The starting design was an 81-residue minibinder that laid two helices against a Mut7-C RNAse domain-containing protein from Ferrimonas balearica.

Target: MNAANPRFLTDAMLIRLARWLRALGYDTLDCPGANDAQLVARANDQQRWLLTRDRALLSELRPATALYIVSQQPLEQLGQVLSHFQLTPTHIPFSRCMLCNRPLVLLSPDVSLPTYASHRTNELCKRCPACNRVYWFGAHANRMTQTLNRAGLLPPG

Starting binder: NEEEEKQLYKLKYQLKYLYIDLEELQEEMKKLKKKIKKSKGSEEGKKLKNEFYEVQEDFKSFLAEYNEIKEEYDKRKRERQ

Here is the predicted structure of the unmutated complex.
């Protein structure tokens, strides 16, 4: 494991940020239904940086490591995180499930695909072992990459 | 009971994340339609039209996935009553 890889925990207001961080391969947990004290306890226990827009949480509960997220706009939030931790992603690696944060596993070519992915037989696919979602390099992945490029969040390539 | 409640929350969150994917793909299609109208049959327009169809295929795939999970969620929710 690389020592320079921060791990994150996001509050409920940052679901789009969490999705982007996971897309870029960063370990980013959320806690559905948790109150503020439970969030801070989980972040401290697992040594995660708590990402939040809640100033009162930070001042009153004082998590061990946290970053206040300034903008309401998801790409600006992502930019803040990348800049703060000096992270320089170059592409979307498909290494983590965007829904549940679990590392993806490569599907063998002879495993049958779910209906929604059945036309992707000529592509390398990955699967989330927790929620079974299948991922492939398609138009959406390319458009997500272009979105990051236009926002200046990936190196020009 | 406790395991059913956990499973219901899990499905609910998966639907929230998938809905974000669907919204983004829908917005991408809208933007491409505007660009295609401005290109009026140029070589750039043909390229944009191909991009639109590729995004549309991903949208159909994600919608099918959403509907499968939504159906399971609704079924479990009804059975709890």
């Amino acid at each position: 494991m690389n020592a320079a890889n921060p791990r994150f925990l996001t509050d409920a207001m940052l679901i789009r940020l969490a999705r982007w961080l996971r897309a870029l391969g960063y370990d980013t947990l959320d806690c559905p239904g948790a109150n503020d004290a439970q969030l801070v306890a989980r972040a401290n226990d697992q040594q995660r940086w708590l990402l939040t827009r809640d100033r009162a949480l930070l001042s009153e509960l004082r998590p061990a490591t946290a970053l206040y997220i300034v903008s309401q706009q998801p790409l600006e939030q992502l930019g803040q995180v990348l800049s703060h931790f000096q992270l320089t992603p170059t592409h979307i690696p498909f290494s983590r499930c965007m829904l549940c944060n679990r590392p993806l596993v490569l599907l063998s070519p002879d495993v049958s695909l779910p209906t929604y992915a059945s036309h992707r037989t000529n592509e390398l696919c990955k699967r989330c072992p927790a929620c079974n979602r299948v991922y492939w390099f398609g138009a959406h992945a390319n458009r997500m990459t272009q979105t990051l490029n236009r926002a200046g969040l990936l190196p020009p390539g | 009971n406790e395991e059913e409640e956990k499973q219901l929350y899990k499905l609910k969150y998966q639907l929230k994340y998938l809905y974000i994917d669907l919204e983004e793909l829908q917005e991408e299609m809208k933007k491409l339609k505007k660009k295609i109208k401005k290109s009026k049959g140029s070589e750039e327009g043909k390229k944009l039209k191909n991009e639109f169809y590729e995004v549309q295929e991903d949208f159909k795939s994600f919608l099918a996935e959403y509907n499968e999970i939504k159906e399971e969620y609704d079924k479990r929710k009804r059975e709890r009553q």

Binder helix 1 set Tyr17 and Ile20 against the target's Ile15 and Arg19, while Asp21, Glu23 and Glu24 formed salt bridges with nearby target arginines. Helix 2 ran past the target's Tyr116, Arg120, Trp136, His140 and Arg143. All structures and binding outcomes here were computed, not measured.

## Candidate 1: Asp21Ile and Lys34Glu

The predicted verdict on Asp21Ile with Lys34Glu was essentially unchanged binding. Binder position 21 traded salt bridges with the target's Arg19 and Arg133 for contact with its His140, which may have compensated. Position 34, also in helix 1, made no lasting contact either way. Neither swap was kept.

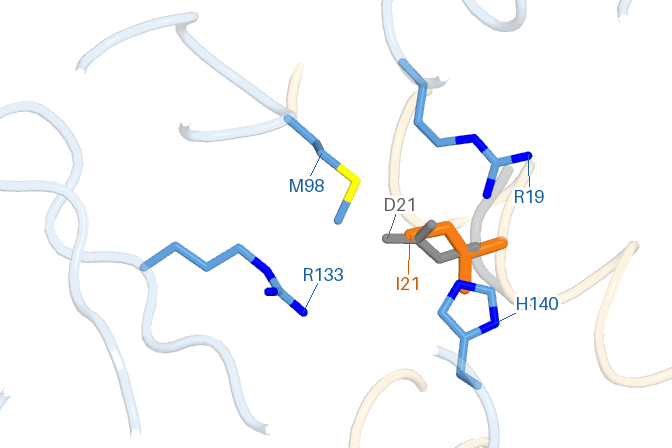
Asp21Ile near target Arg19, Arg133 and His140, with the old side chain gray, the new one orange and target residues blue. In every panel, a dashed line is a polar contact in that particular model; the text goes by what most predictions agree on, which may be fewer bonds.

## Candidate 2: Asp21Phe

Applied to the current lead, still the starting design, Asp21Phe disfavored predicted binding. The binder could not be placed reliably. A bulky, uncharged ring probably made a poor substitute for a carboxylate between two target arginines.

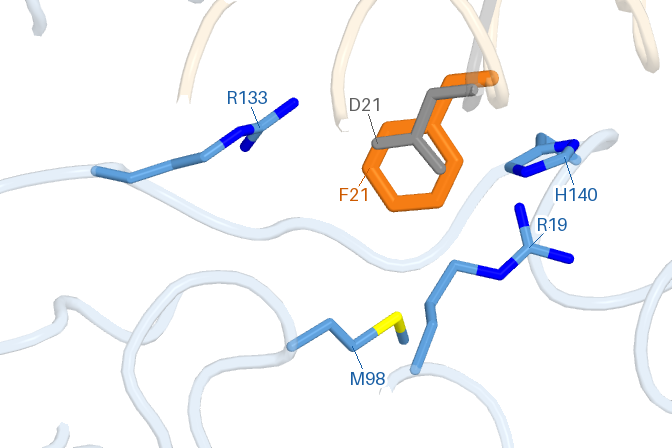
Asp21Phe near target Arg19, Arg133 and His140.

## Candidate 3: Tyr17Leu and Ile20Glu

Under Tyr17Leu and Ile20Glu, the modelled interface became weaker, and its geometry was uncertain. Both original residues had covered the target's Ile15 and Arg19. Losing the ring or putting charge on that patch could have been responsible.

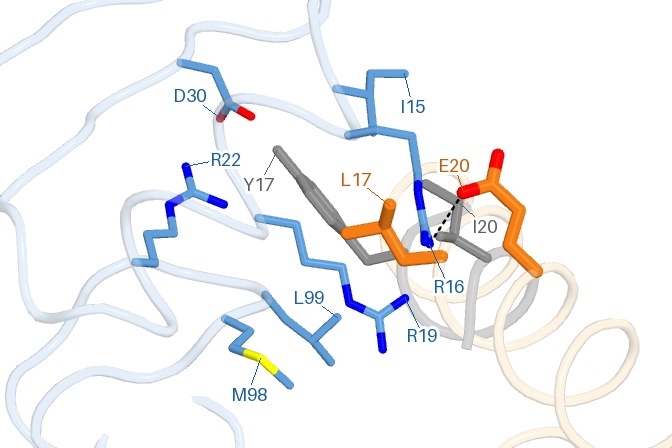
Tyr17Leu and Ile20Glu near target Ile15, Arg19 and Leu99.

## Candidate 4: Asp21Asn and Glu24Met

The computed effect of Asp21Asn with Glu24Met on binding was strongly unfavorable. No dependable arrangement emerged. Both acids had paired with the target's Arg19, so neutralizing them together plausibly left it without a charge partner.

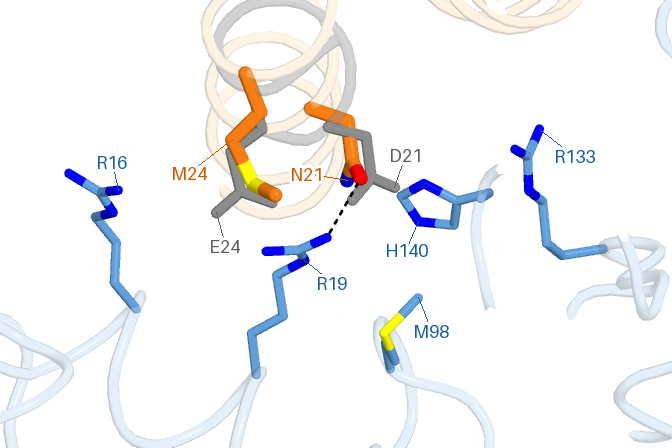
Asp21Asn and Glu24Met near target Arg16, Arg19 and Arg133.

## Candidate 5: Tyr13Ser and Phe62Lys

For Tyr13Ser with Phe62Lys, the verdict was reduced predicted binding, with no clear docking position. In helix 1, Tyr13 had rested against the target's Asp30 and Pro32; in helix 2, Phe62 had met its Trp136 and His140. Each helix lost an aromatic ring, so the cost could not be assigned to either swap.

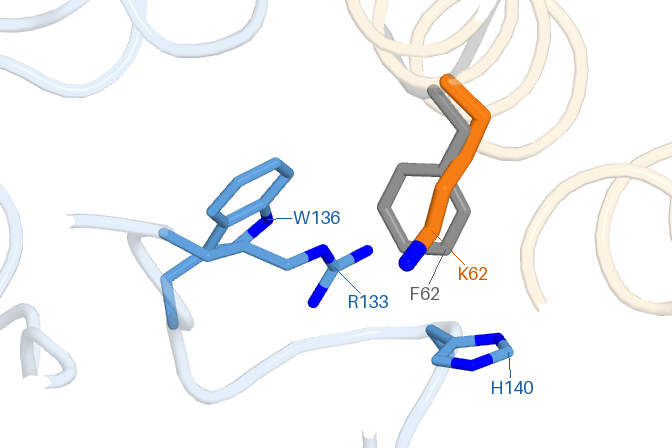
Phe62Lys near target Trp136 and His140.

## Candidate 6: Ile20Arg

Made on the current lead, Ile20Arg was predicted to disfavor binding. The binder's placement became uncertain. Isoleucine had nestled against the target's Ile15, Arg16 and Arg19, whose arginines offer hydrocarbon stems as well as charged tips. Another arginine probably fitted poorly and added repulsion.

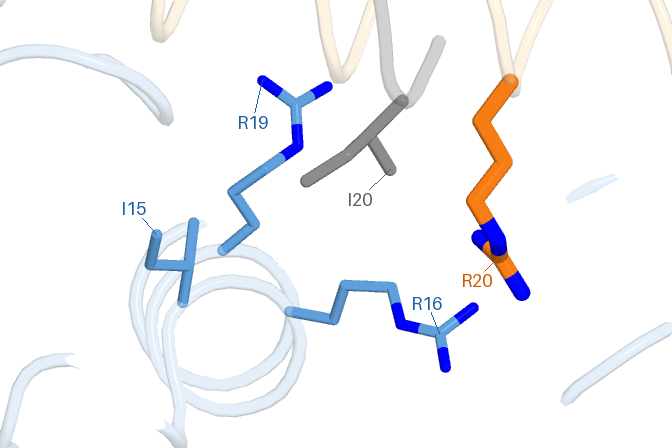
Ile20Arg near target Ile15, Arg16 and Arg19.

## Candidate 7: Ser61Tyr

With Ser61Tyr, the modelled interface became neither clearly stronger nor weaker. The tyrosine, on helix 2, leaned on the target's Tyr116 and His119, but gave up serine's hydrogen bond to the Tyr116 backbone and its contact with Trp136. This looked like an even trade, and serine stayed.

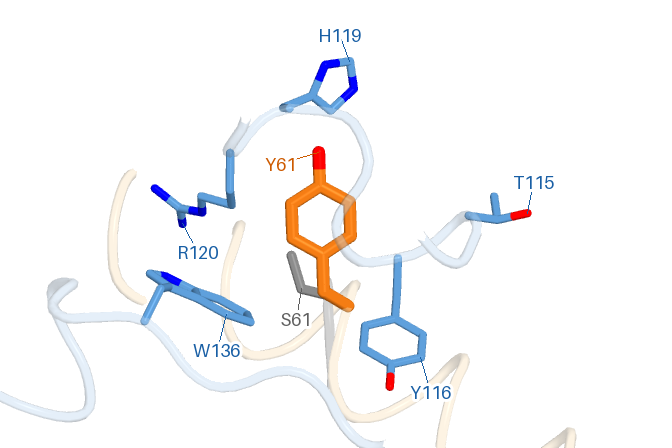
Ser61Tyr near target Tyr116, His119 and Trp136.

## Candidate 8: Tyr9Gln and Leu25Ser

The predicted effect of Tyr9Gln with Leu25Ser on binding was favorable. In helix 1, Gln9 grazed the target's Pro32 and Gly33, where tyrosine had made no lasting contact, while Ser25 gave up leucine's contact with target His140. Binder Ser61 gained a hydrogen bond to target Arg120, but binder Asp58 lost hold of His140. These mixed changes did not clearly explain the gain. Both swaps entered the current lead.

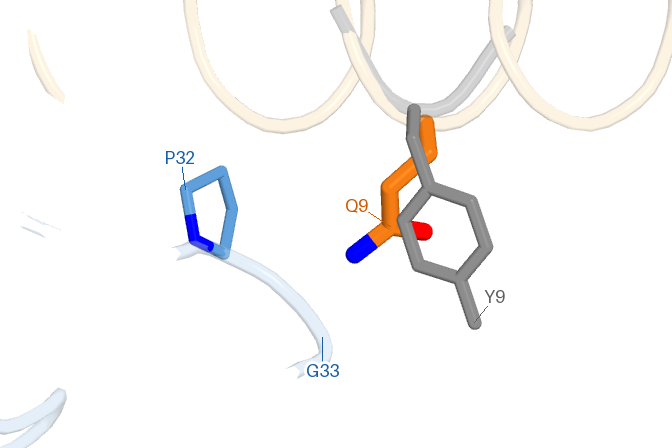
Tyr9Gln near target Pro32 and Gly33.

## Candidate 9: Asp21Ile

The computed verdict on Asp21Ile, now tried alone, was reduced binding. Both salt bridges vanished, and binder Tyr17 lost its hydrogen bonds to the target's Arg22 and Asp30. Those losses had also occurred in candidate 1, but this time isoleucine only brushed target Arg19 and missed His140, perhaps leaving too little compensation.

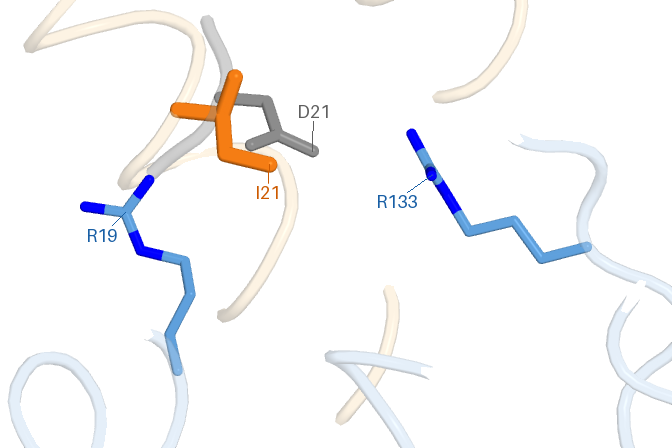
Asp21Ile near target Arg19 and Arg133.

## Candidate 10: Tyr13Arg and Ile20Glu

Applied to the current lead, Tyr13Arg with Ile20Glu strongly disfavored predicted binding. No trustworthy placement was found. Tyr13 had hydrogen-bonded to the target's Asp30, and Ile20 had covered its Ile15. Every charged replacement at position 20 had accompanied a decline, suggesting a nonpolar preference, though Arg13 may have contributed here.

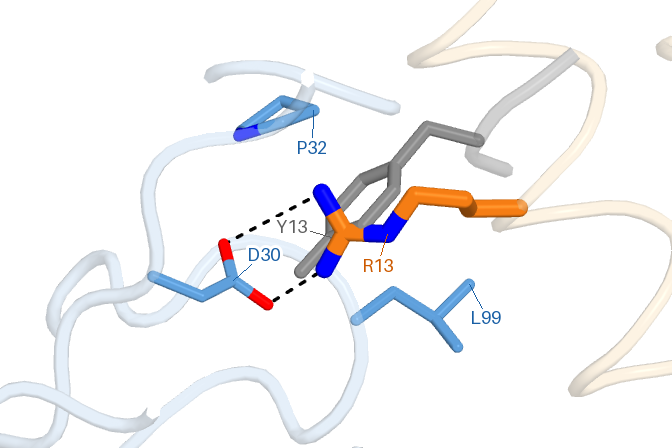
Tyr13Arg near target Asp30, Pro32 and Leu99.

## Candidate 11: Glu28Gly and Glu68Arg

Under Glu28Gly and Glu68Arg, the predicted interface weakened. Glycine, which tends to destabilize helices, kept little of Glu28's contact with the target's Arg143. Position 68 in helix 2 stayed marginal, shifting from target Thr115 and Tyr116 to Cys131. Binder Asp58 and Ser61 also lost their bonds to target Arg120, a possible source of the decline.

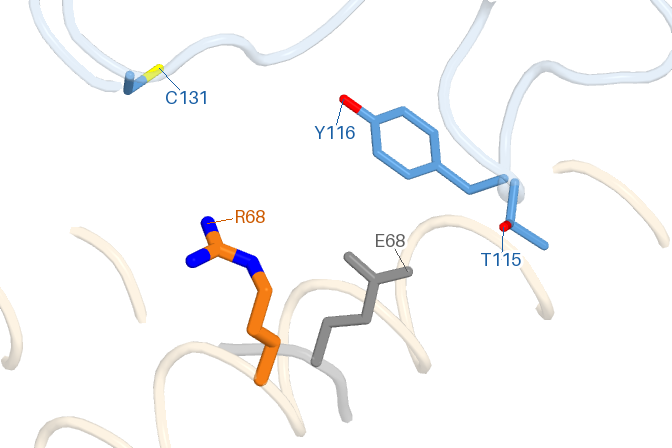
Glu68Arg near target Thr115, Tyr116 and Cys131.

## Candidate 12: Gln9Lys and Tyr13Ala

The expected effect of Gln9Lys with Tyr13Ala on binding was about nil. Lys9 stayed peripheral, and Ala13 still met the target's Pro32, though the hydrogen bond to its Asp30 was gone. The ring at position 13 thus seemed dispensable here. The current lead stood.

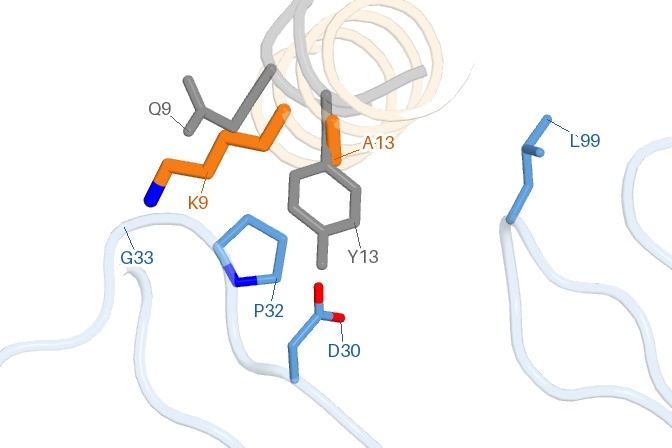
Tyr13Ala and Gln9Lys near target Asp30, Pro32 and Gly33.

## Candidate 13: Glu28Tyr and Asp58Gln

The verdict on Glu28Tyr with Asp58Gln was a fall in predicted binding. Tyr28 preserved contact with the target's Arg143. Asp58 had formed salt bridges with target Arg120 and Arg143 and a hydrogen bond to Trp136, whereas glutamine merely rested against His140. Losing that network was a likely cause, although neither swap was tested alone.

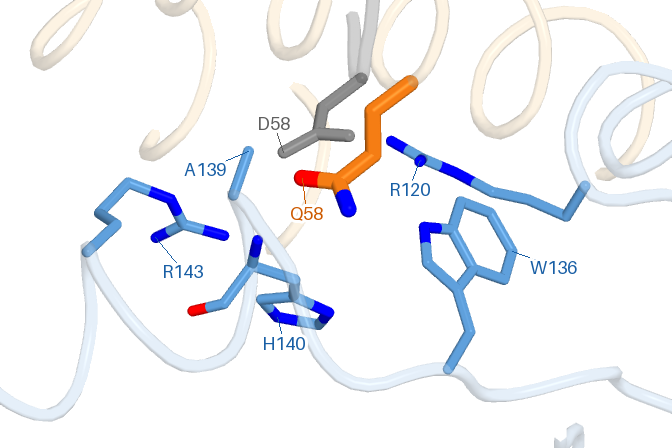
Asp58Gln near target Arg120, Trp136, His140 and Arg143.

## Candidate 14: Tyr17Phe and Glu57Asp

Added to the current lead, Tyr17Phe with Glu57Asp favored modelled binding. Without the hydroxyl, position 17 lost its hydrogen bonds to the target's Arg22 and Asp30, and the ring lay against target Arg19, Met98 and Leu99, with a backbone hydrogen bond to Arg19. In helix 2, the shorter Asp57 kept a backbone hydrogen bond to target Arg120 and added a salt bridge to it and a hydrogen bond to His119, despite approaching the like-charged Glu123. Both swaps were carried forward.

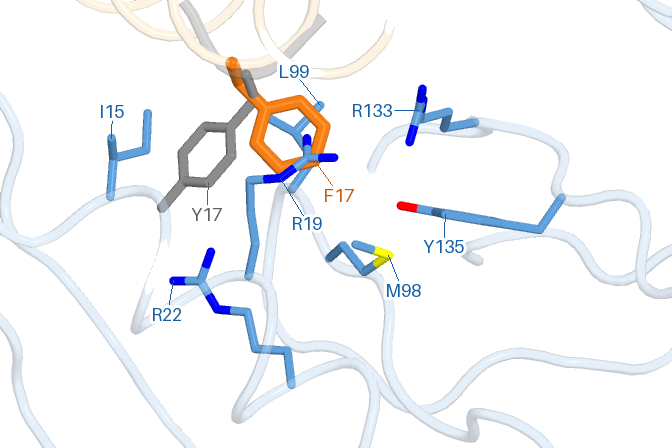
Tyr17Phe near target Arg19, Arg22, Met98 and Leu99.

## Candidate 15: Tyr13Thr and Phe17Tyr

Under Tyr13Thr and Phe17Tyr, the computed interface was about as strong as before. Thr13 retained only the target's Pro32, while Tyr17 recovered its hydrogen bonds to target Arg22 and Asp30. Either ring seemed acceptable at 17, hinting that Asp57 drove the previous gain, though Thr13 clouded the comparison. Neither swap was adopted.

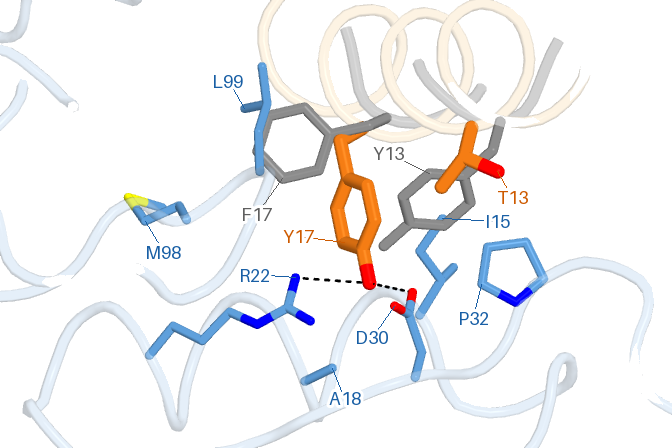
Phe17Tyr and Tyr13Thr near target Arg22, Asp30, Pro32 and Leu99.

## Candidate 16: Val55Leu

The modelled effect of Val55Leu on binding was favorable. From helix 2, valine had reached only the target's Arg143; the longer leucine also met its Ala139 and His140. Binder Glu28 and Glu51 gained salt bridges to Arg143, and Glu24 gained one to target Arg16. Fuller packing probably helped seat both helices, and Leu55 joined the current lead.

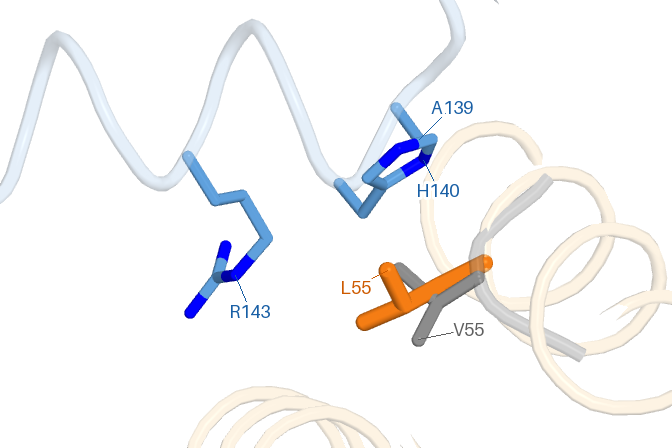
Val55Leu near target Ala139, His140 and Arg143.

## Candidate 17: Ile20Val and Glu54Tyr

The predicted verdict on Ile20Val with Glu54Tyr was reduced binding. Valine, one carbon smaller, no longer reached the target's Ile15, and binder Phe17 lost its backbone hydrogen bond to target Arg19. Position 54 in helix 2 only skimmed target Ala139 with either residue, so poorer packing at 20 was the likelier cause.

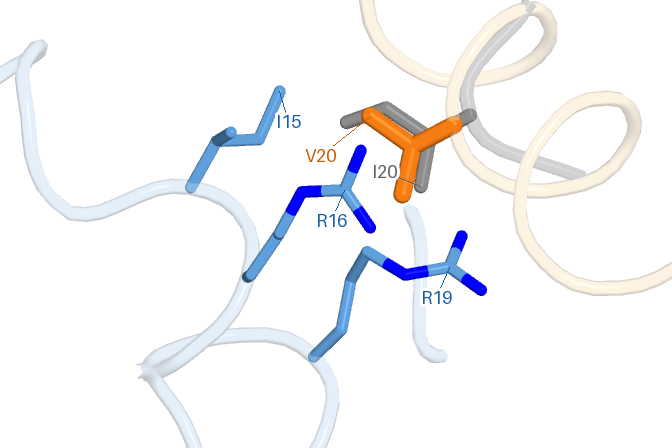
Ile20Val near target Ile15, Arg16 and Arg19.

## What the predictions favored

The best design was candidate 16, carrying Tyr9Gln, Tyr17Phe, Leu25Ser, Val55Leu and Glu57Asp. Its predicted binding was far better than the starting design's, with a confidently modelled interface.

Final binder: NEEEEKQLQKLKYQLKFLYIDLEESQEEMKKLKKKIKKSKGSEEGKKLKNEFYELQDDFKSFLAEYNEIKEEYDKRKRERQ

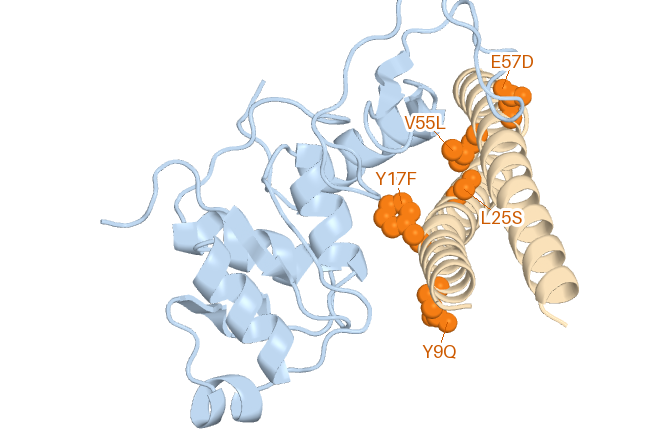
The final complex, with the target pale blue, the binder pale orange and side chains that differ from the start as orange spheres.

On helix 1, the predictions favored an aromatic ring at 17 against the target's Arg19 and Leu99, and isoleucine at 20 reaching its Ile15. Beside these, Asp21, Glu23 and Glu24 answered the target's Arg16, Arg19 and Arg133.

On helix 2, they favored leucine at 55 against the target's Ala139, His140 and Arg143, and aspartates at 57 and 58 facing its Arg120. Binder Phe62 covered target Trp136, while Glu51 and Glu65 paired with target Arg143 and Arg133, although none of these three was tested alone.

Binder positions 9, 13 and 61 tolerated some variety. The changes to avoid, judging partly from paired swaps, were charging or shrinking position 20, removing the ring at 17 or 62, and stripping away acids that faced the target's arginines.